# Designing a nanobody against Cupin

Our target is Cupin, or possibly one domain of it: MQCVELNPVGNFDPWEQKMIDELFHQEISPSLGGRLVFENESVKLWDIKLIPGERIPFRKHFTNFSCVCTTGGLTLTRSGNGKISMVKINPGDTEYFEFEGKNHIYDLENIGEESILINILEYKKNNIGKQLLFSD

Our starting nanobody, numbered sequentially along the chain: QVQLQESGGGLVQPGGSLRLSCAASGSISSIDVRGWYRQTPGNQRELVATIIPRNRTFYADSLKGRFTISRENAENTVYLQMNSLKPEDTAIYYCKYIKFANNEPEEDYWGQGTQVTVSS

Co-folded model of the target and the binder:
Amino acid sequence: MQCVELNPVGNFDPWEQKMIDELFHQEISPSLGGRLVFENESVKLWDIKLIPGERIPFRKHFTNFSCVCTTGGLTLTRSGNGKISMVKINPGDTEYFEFEGKNHIYDLENIGEESILINILEYKKNNIGKQLLFSD
Amino acid sequence: QVQLQESGGGLVQPGGSLRLSCAASGSISSIDVRGWYRQTPGNQRELVATIIPRNRTFYADSLKGRFTISRENAENTVYLQMNSLKPEDTAIYYCKYIKFANNEPEEDYWGQGTQVTVSS
């Protein structure tokens, strides 16, 4: 996966007004996005399909999650802090994201010529890690 | 390796126009980020315009409406059309090429720069 910064943190000069309006003047969804495919007491599984030109509006998340992009693709992502990045995703690229006490607001737009398929495994609150704590 | 050839700079009167060109050759990738930056003495290079796949463009807000970035696929060339030029547009203009390769870090390439001077 290759990431290129097109616009630095704090700079909203090149932003389209509709994106500024969405970010600052509309409710931001707490969902990771896509279709909920499975859920139990430990995890949620999400299924995202982005056709060329399609965009997932700004989201924020409060959980750890892993994702895999089976197709690969070319995306544009805007962060709530003004950063804009282009990301080239190779087929099968897999990432893990930890929520470290602060919300990251971001969108995702398919700027490539093929549909992008992403599966997200969202972990409900740190169930696994609690069993490893040492206590007095 | 990617080679960049900038052209089209020069001296122009206020209110005039110039068109900068940046031809790319060598090991060109199908996915790239192309752009123009400018630099005055004693200052950092500043973004002028960027073009990415699907002809999406990004401009410094103060330049929007006067400058237009475009690309011609057949020639691997990007252009910067600069209209209504002002003395404060005087700078060295650099083109930038970011090459994407499968499973490798992206590679940045810079042109050597072309001087634009706006004076009466």

Every complex here is a computer model, so the structures and binding outcomes are predictions rather than measurements.

## Round 1: F100R

We begin in the nanobody's CDR3, where Phe100 rests against the target's Gln2, Val4, Met86 and Lys88, and we replace it with arginine.

This substitution is expected to hurt. The model no longer places the binder with confidence, so we have no reliable contacts to read. Plausibly, a positive charge fits poorly between greasy side chains and a lysine. We keep the starting design as the parent sequence, our best so far.

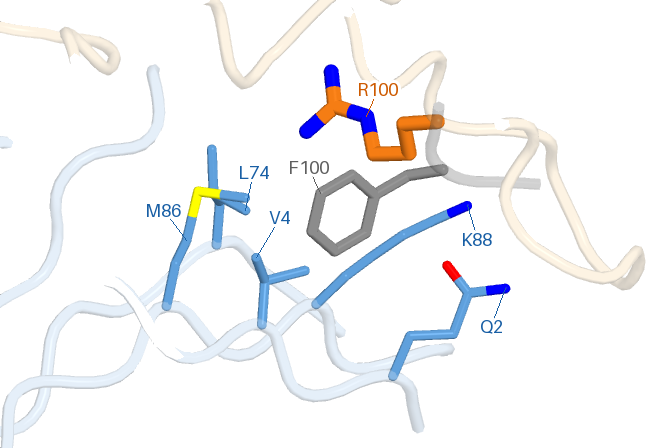
F100R beside the target's Gln2, Val4, Leu74, Met86 and Lys88, with the old side chain gray, the new one orange and the target's residues blue. Each close-up shows one of several predicted models, with close polar atoms joined by dashes; a bond that most other predictions lack is treated as absent in the text.

## Round 2: F100M+N103Y

Now the binder's Phe100 becomes methionine, while Asn103, a CDR3 residue that only grazes the target's Asn90, becomes tyrosine.

Together they are expected to help, and we adopt both. Met100 keeps the phenylalanine's partners. Tyr103 lies against the target's Asn90 and Pro91, hydrogen bonding to Asn90 through its own backbone and also to the backbone of Pro91. The binder's Glu106 loses its packing on the target's Val4. The new grip on this loop is an attractive explanation, but we cannot divide the credit between the substitutions.

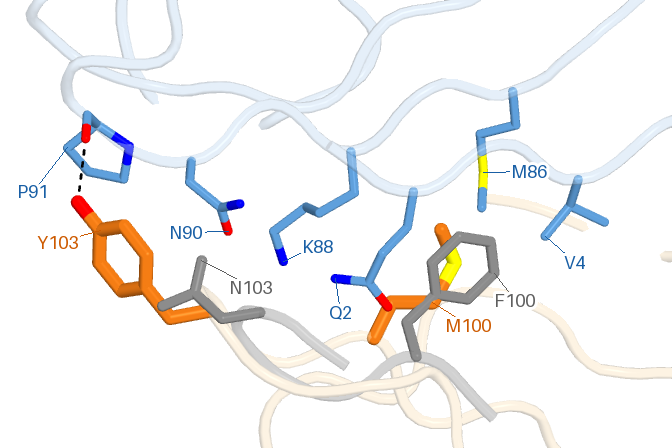
F100M+N103Y with the target's Gln2, Val4, Met86, Lys88, Asn90 and Pro91.

## Round 3: F58Y

Over in CDR2, Phe58 sits on the target's Leu6 and Ile84. Tyrosine adds just a hydroxyl to that ring.

The addition is expected to hurt, so phenylalanine stays. Tyr58 touches the same residues, which leaves the contacts with no explanation to offer. Perhaps the hydroxyl is costly to shield from water on this nonpolar patch.

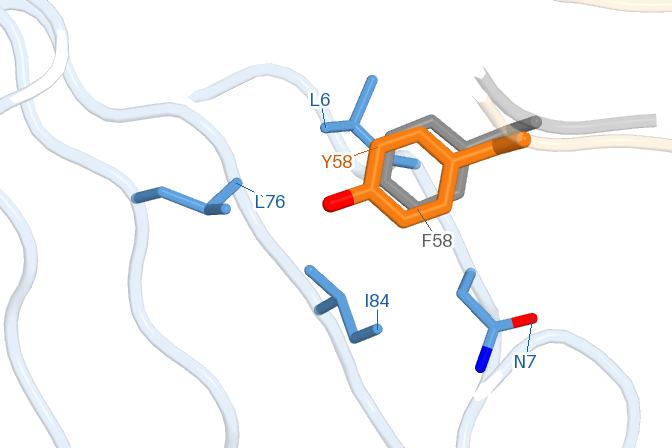
F58Y near the target's Leu6, Asn7, Leu76 and Ile84.

## Round 4: N102Q+Y103N

Back in CDR3, Asn102 lightly brushes the target from Lys88 to Pro91. We lengthen it to glutamine and return Tyr103, which holds Asn90 and Pro91, to asparagine.

We expect this pair to hurt, and the parent sequence stands. Gln102 makes only glancing contact. Asn103 hydrogen bonds to the target's Asn90, but the ring's packing and the bond to Pro91 are gone. That loss may be the cause, though glutamine could contribute.

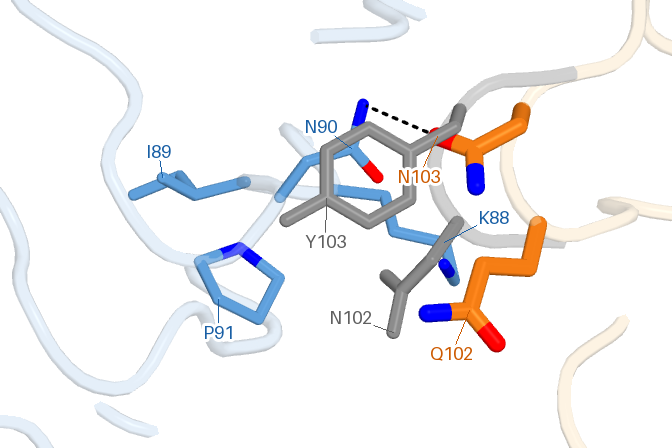
N102Q+Y103N along the target's Lys88, Ile89, Asn90 and Pro91.

## Round 5: R54G+Y103N

Here Y103N, removing the ring from the target's Asn90 and Pro91, has a different partner. Arg54 in CDR2, which leans on the target's Ile111, becomes glycine.

The combination is expected to hurt badly, and we discard it. Gly54 has no lasting contact, Asn103 retains only a hydrogen bond to Asn90, and the binder shifts on the target. The larger drop than in the previous round hints that Arg54 helps hold the orientation, although we have not changed it alone.

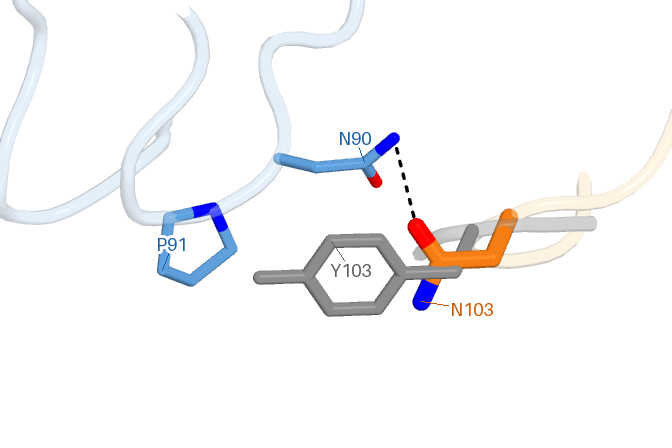
The Y103N substitution beside the target's Asn90 and Pro91.

## Round 6: N102K

This time we change only the binder's Asn102, with its light touch on the target's Lys88 to Pro91, and make it lysine.

Lysine is expected to hurt, so we leave it behind. Its backbone gains a hydrogen bond to the target's Asn90, but the neighboring Tyr103 loses its bonds to Asn90 and Pro91. A positive charge near the target's Lys88 may unsettle the loop. Notice how a bond gained at one position can come with losses next door.

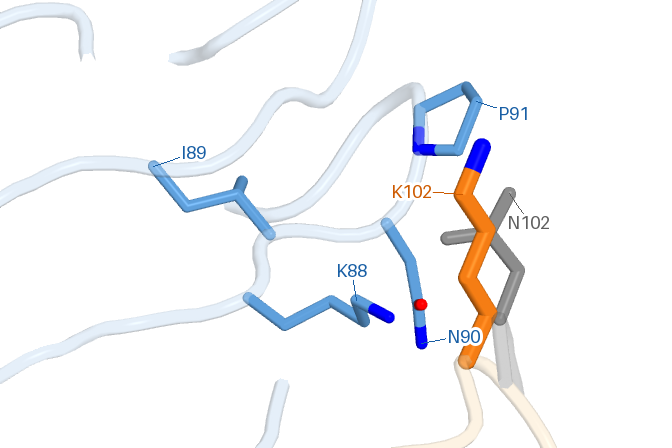
N102K next to the target's Lys88, Ile89, Asn90 and Pro91.

## Round 7: F58R

We return to the binder's Phe58, on the target's Leu6 and Ile84, and try arginine.

This is expected to hurt severely, and no trustworthy binding arrangement emerges. Taken with the tyrosine result, it suggests that this patch prefers a wholly nonpolar partner. The parent sequence keeps Phe58.

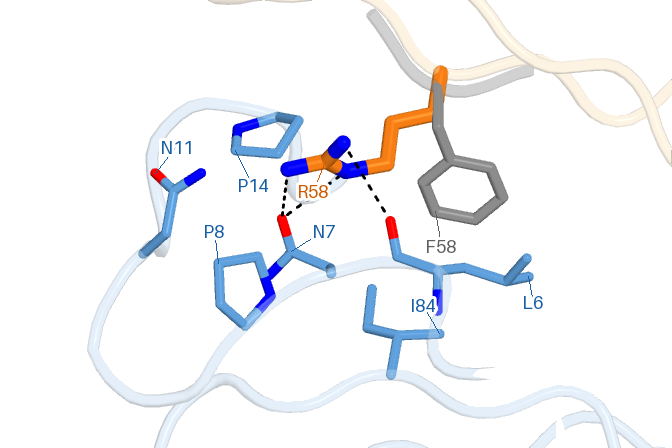
F58R with the target's Leu6, Asn7, Pro8, Asn11, Pro14 and Ile84.

## Round 8: D32L

Let's turn to CDR1, where Asp32 has no consistent contact with the target. We substitute leucine.

The change is expected to help, and it joins the parent sequence. Leu32 settles against the target's Leu74 and Lys88. Why might leucine suit a lysine? Below its charged tip, lysine is a hydrocarbon chain, and together with Leu74 it probably offers a greasy surface that aspartate could not use.

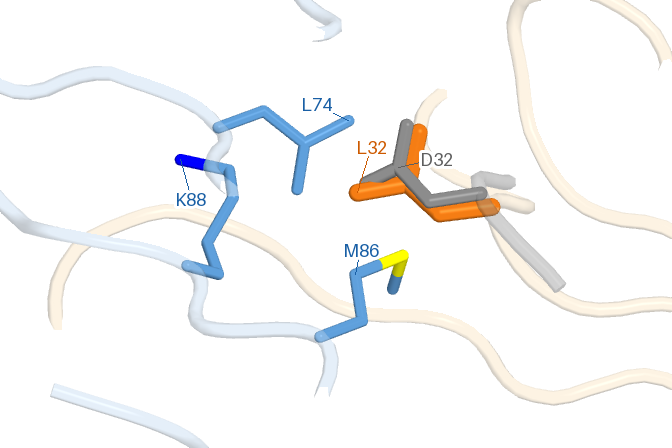
D32L beside the target's Leu74, Met86 and Lys88.

## Round 9: L32D+Y103H

Next, the binder's Leu32, on the target's Leu74 and Lys88, reverts to aspartate. Tyr103, on the target's Asn90 and Pro91, becomes histidine.

These substitutions are expected to hurt a great deal, and neither is kept. Asp32 touches the target's Met86 instead, and His103 hardly reaches Asn90. Some packing appears elsewhere, but the binder's Val33 leaves the target's Val4, and Asn102 loses the hydrogen bond it makes to Lys88 in the current parent sequence. The previous round gives us reason to blame aspartate in part, and the smaller ring may add to the cost.

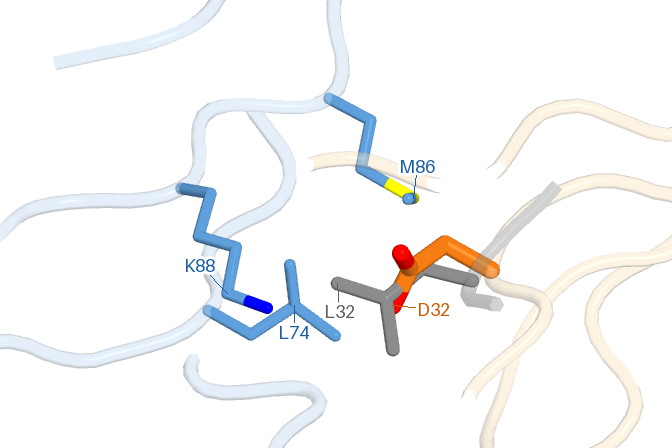
The L32D substitution near the target's Leu74, Met86 and Lys88.

## Round 10: N102D

The binder's Asn102 hydrogen bonds to the target's Lys88. Aspartate offers nearly the same shape with a negative charge.

We expect essentially no difference in binding, so Asn102 stays. The hydrogen bond becomes a salt bridge, but the extra attraction may be offset by the cost of pulling water away from the charges.

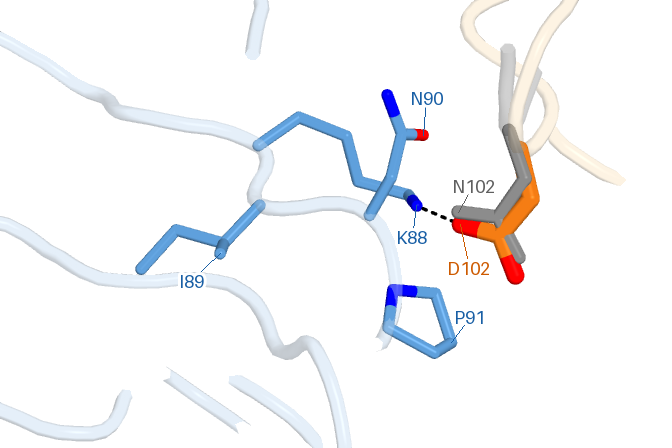
N102D with the target's Lys88, Ile89, Asn90 and Pro91.

## Round 11: E106S

Further along CDR3, Glu106 only skims the target's Gln2, Cys3 and Val4. We shorten it to serine.

Predicted binding is about the same, and the parent sequence is unchanged. Ser106 makes a hydrogen bond from its backbone to the target's Gln2, with no evident benefit. This side chain probably contributes little to the interface.

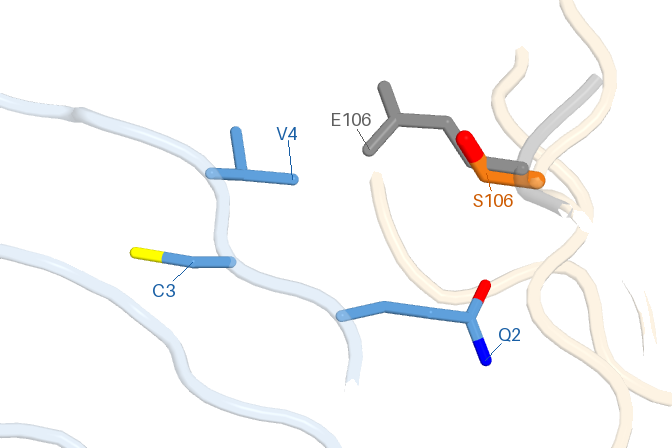
E106S beside the target's Gln2, Cys3 and Val4.

## Round 12: M100F+N102P

Now the binder's Met100, among the target's Gln2, Val4, Met86 and Lys88, goes back to phenylalanine. Asn102, bonded to Lys88, becomes proline.

The pair is expected to hurt, and we set it aside. Phe100 has the same partners as methionine, while Pro102 loses the bond and just brushes the target's Asn90. The binder's Leu32 gains contact with Met86, but Val33 comes off Val4 and Tyr103 stops packing on Pro91. Proline may constrain the loop awkwardly, so this does not establish that methionine beats phenylalanine.

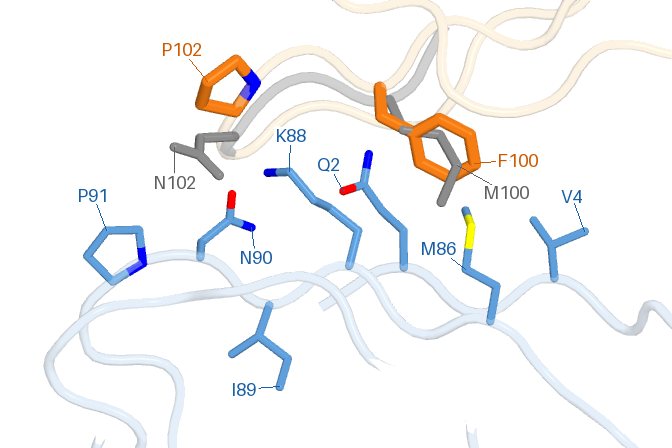
M100F+N102P with the target's Gln2, Val4, Met86, Lys88, Ile89, Asn90 and Pro91.

## Round 13: L32I+K99P

We swap the binder's Leu32, on the target's Leu74 and Lys88, for isoleucine. In CDR3, Lys99, in faint contact with the target's Gln2, becomes proline.

Together they are expected to hurt considerably, and both are dropped. Locally, things look fine: Ile32 keeps leucine's partners and adds Met86, and the backbone of Pro99 hydrogen bonds to Gln2. Further off, the binder's Tyr103 loses its bond to Asn90 and its packing on Pro91, and Val33 leaves Val4. Proline may reshape CDR3, though we cannot rule out a cost from isoleucine.

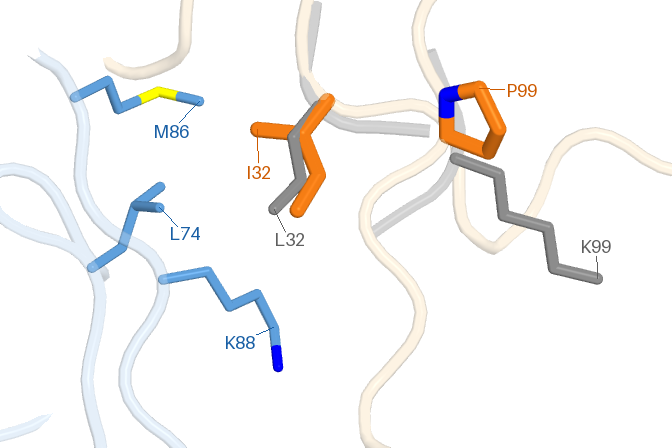
The L32I substitution beside the target's Leu74, Met86 and Lys88.

## Round 14: F58T+Y103W

Here we alter two of the binder's rings. Phe58, on the target's Leu6 and Ile84, becomes threonine, and Tyr103, on Asn90 and Pro91, becomes tryptophan.

We expect this to hurt heavily, so the original rings stay. Thr58 scarcely reaches Leu6 and loses Ile84. Trp103 preserves the packing and the bond to Asn90, but not the bond to Pro91's backbone. The uncovered nonpolar patch is a likely contributor, and tryptophan's own effect remains unknown.

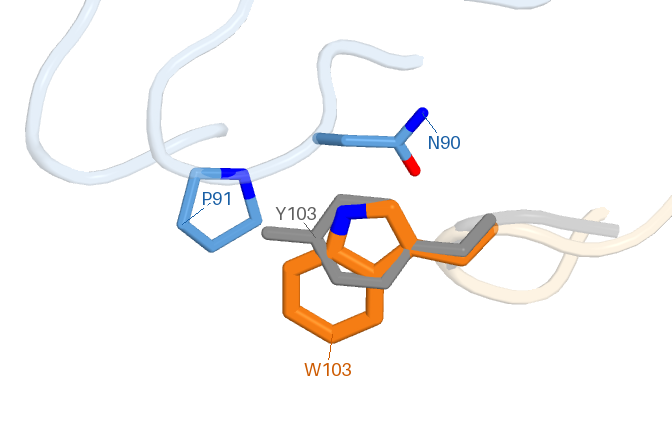
The Y103W substitution next to the target's Asn90 and Pro91.

## Round 15: L32V+P53R

The binder's Leu32 and its CDR2 residue Pro53 both touch the target's Leu74, and Leu32 also meets Lys88. They become valine and arginine, respectively.

This pairing is expected to hurt, and we do not carry it forward. Val32 keeps Leu74 but trades Lys88 for Met86, while Arg53 still contacts Leu74. Despite some new packing elsewhere, the binder's Ala101 loses its backbone bond to Gln2, and Val33 loses Val4. Valine may be too short, or CDR2 may miss proline's rigidity.

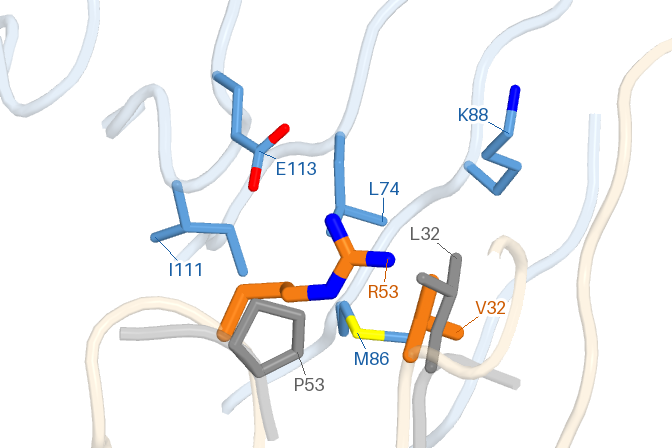
L32V+P53R with the target's Leu74, Met86, Lys88, Ile111 and Glu113.

## Round 16: F58Y+M100E

We revisit tyrosine for the binder's Phe58, on the target's Leu6 and Ile84. Alongside it, Met100, which spans Gln2, Val4, Met86 and Lys88, becomes glutamate.

The result is expected to hurt sharply, so the parent sequence stands. Tyr58 keeps the ring's contacts. Glu100 forms a salt bridge with the target's Lys88 but abandons Gln2, Val4 and Met86. The binder's Leu32 slips from Leu74 to Met86, and Tyr103 loosens its hold on Asn90 and Pro91. F58Y alone cost less in an earlier parent sequence, suggesting that the salt bridge is a poor exchange for broad packing.

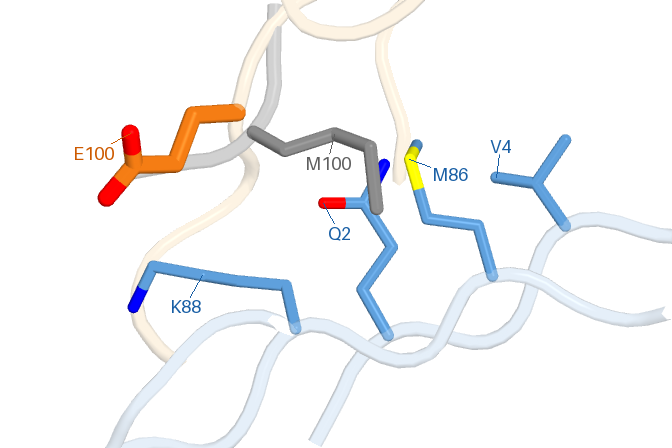
The M100E substitution among the target's Gln2, Val4, Met86 and Lys88.

## What this target wants from a binder

Our best design carries D32L+F100M+N103Y. Its interface is modeled with confidence, and it is predicted to bind far better than the starting nanobody.

Here is its sequence: QVQLQESGGGLVQPGGSLRLSCAASGSISSILVRGWYRQTPGNQRELVATIIPRNRTFYADSLKGRFTISRENAENTVYLQMNSLKPEDTAIYYCKYIKMANYEPEEDYWGQGTQVTVSS

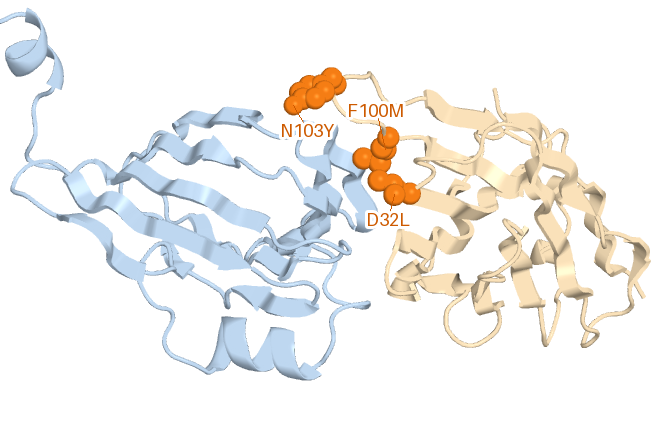
The final complex, with the target pale blue, the binder pale orange and the side chains that differ from the start as orange spheres.

The predictions favor nonpolar coverage of the target's strands. On the binder, that means leucine at 32 against Leu74 and Lys88, phenylalanine at 58 against Leu6 and Ile84, and an uncharged, greasy residue such as methionine at 100, across Gln2, Val4, Met86 and Lys88. The binder's Val33, Ile52 and Pro53 fill out this surface.

Around it, they favor tyrosine at binder position 103 for the target's Asn90 and Pro91, and asparagine or aspartate at 102 for Lys88. The binder's Arg54 seems worth keeping on the target's Ile111. Also present, though untested, are Arg56's salt bridge to the target's Glu109 and backbone bonds from Ala101 and Glu104 to the target's Gln2.

The models argue against polar groups at binder position 58, either charge at 100 and lysine at 102. They also urge caution with proline at 99 or 102, seen only in paired substitutions. Above all, they favor preserving nonpolar packing and Tyr103's hold on the target over adding a hydrogen bond or salt bridge at their expense.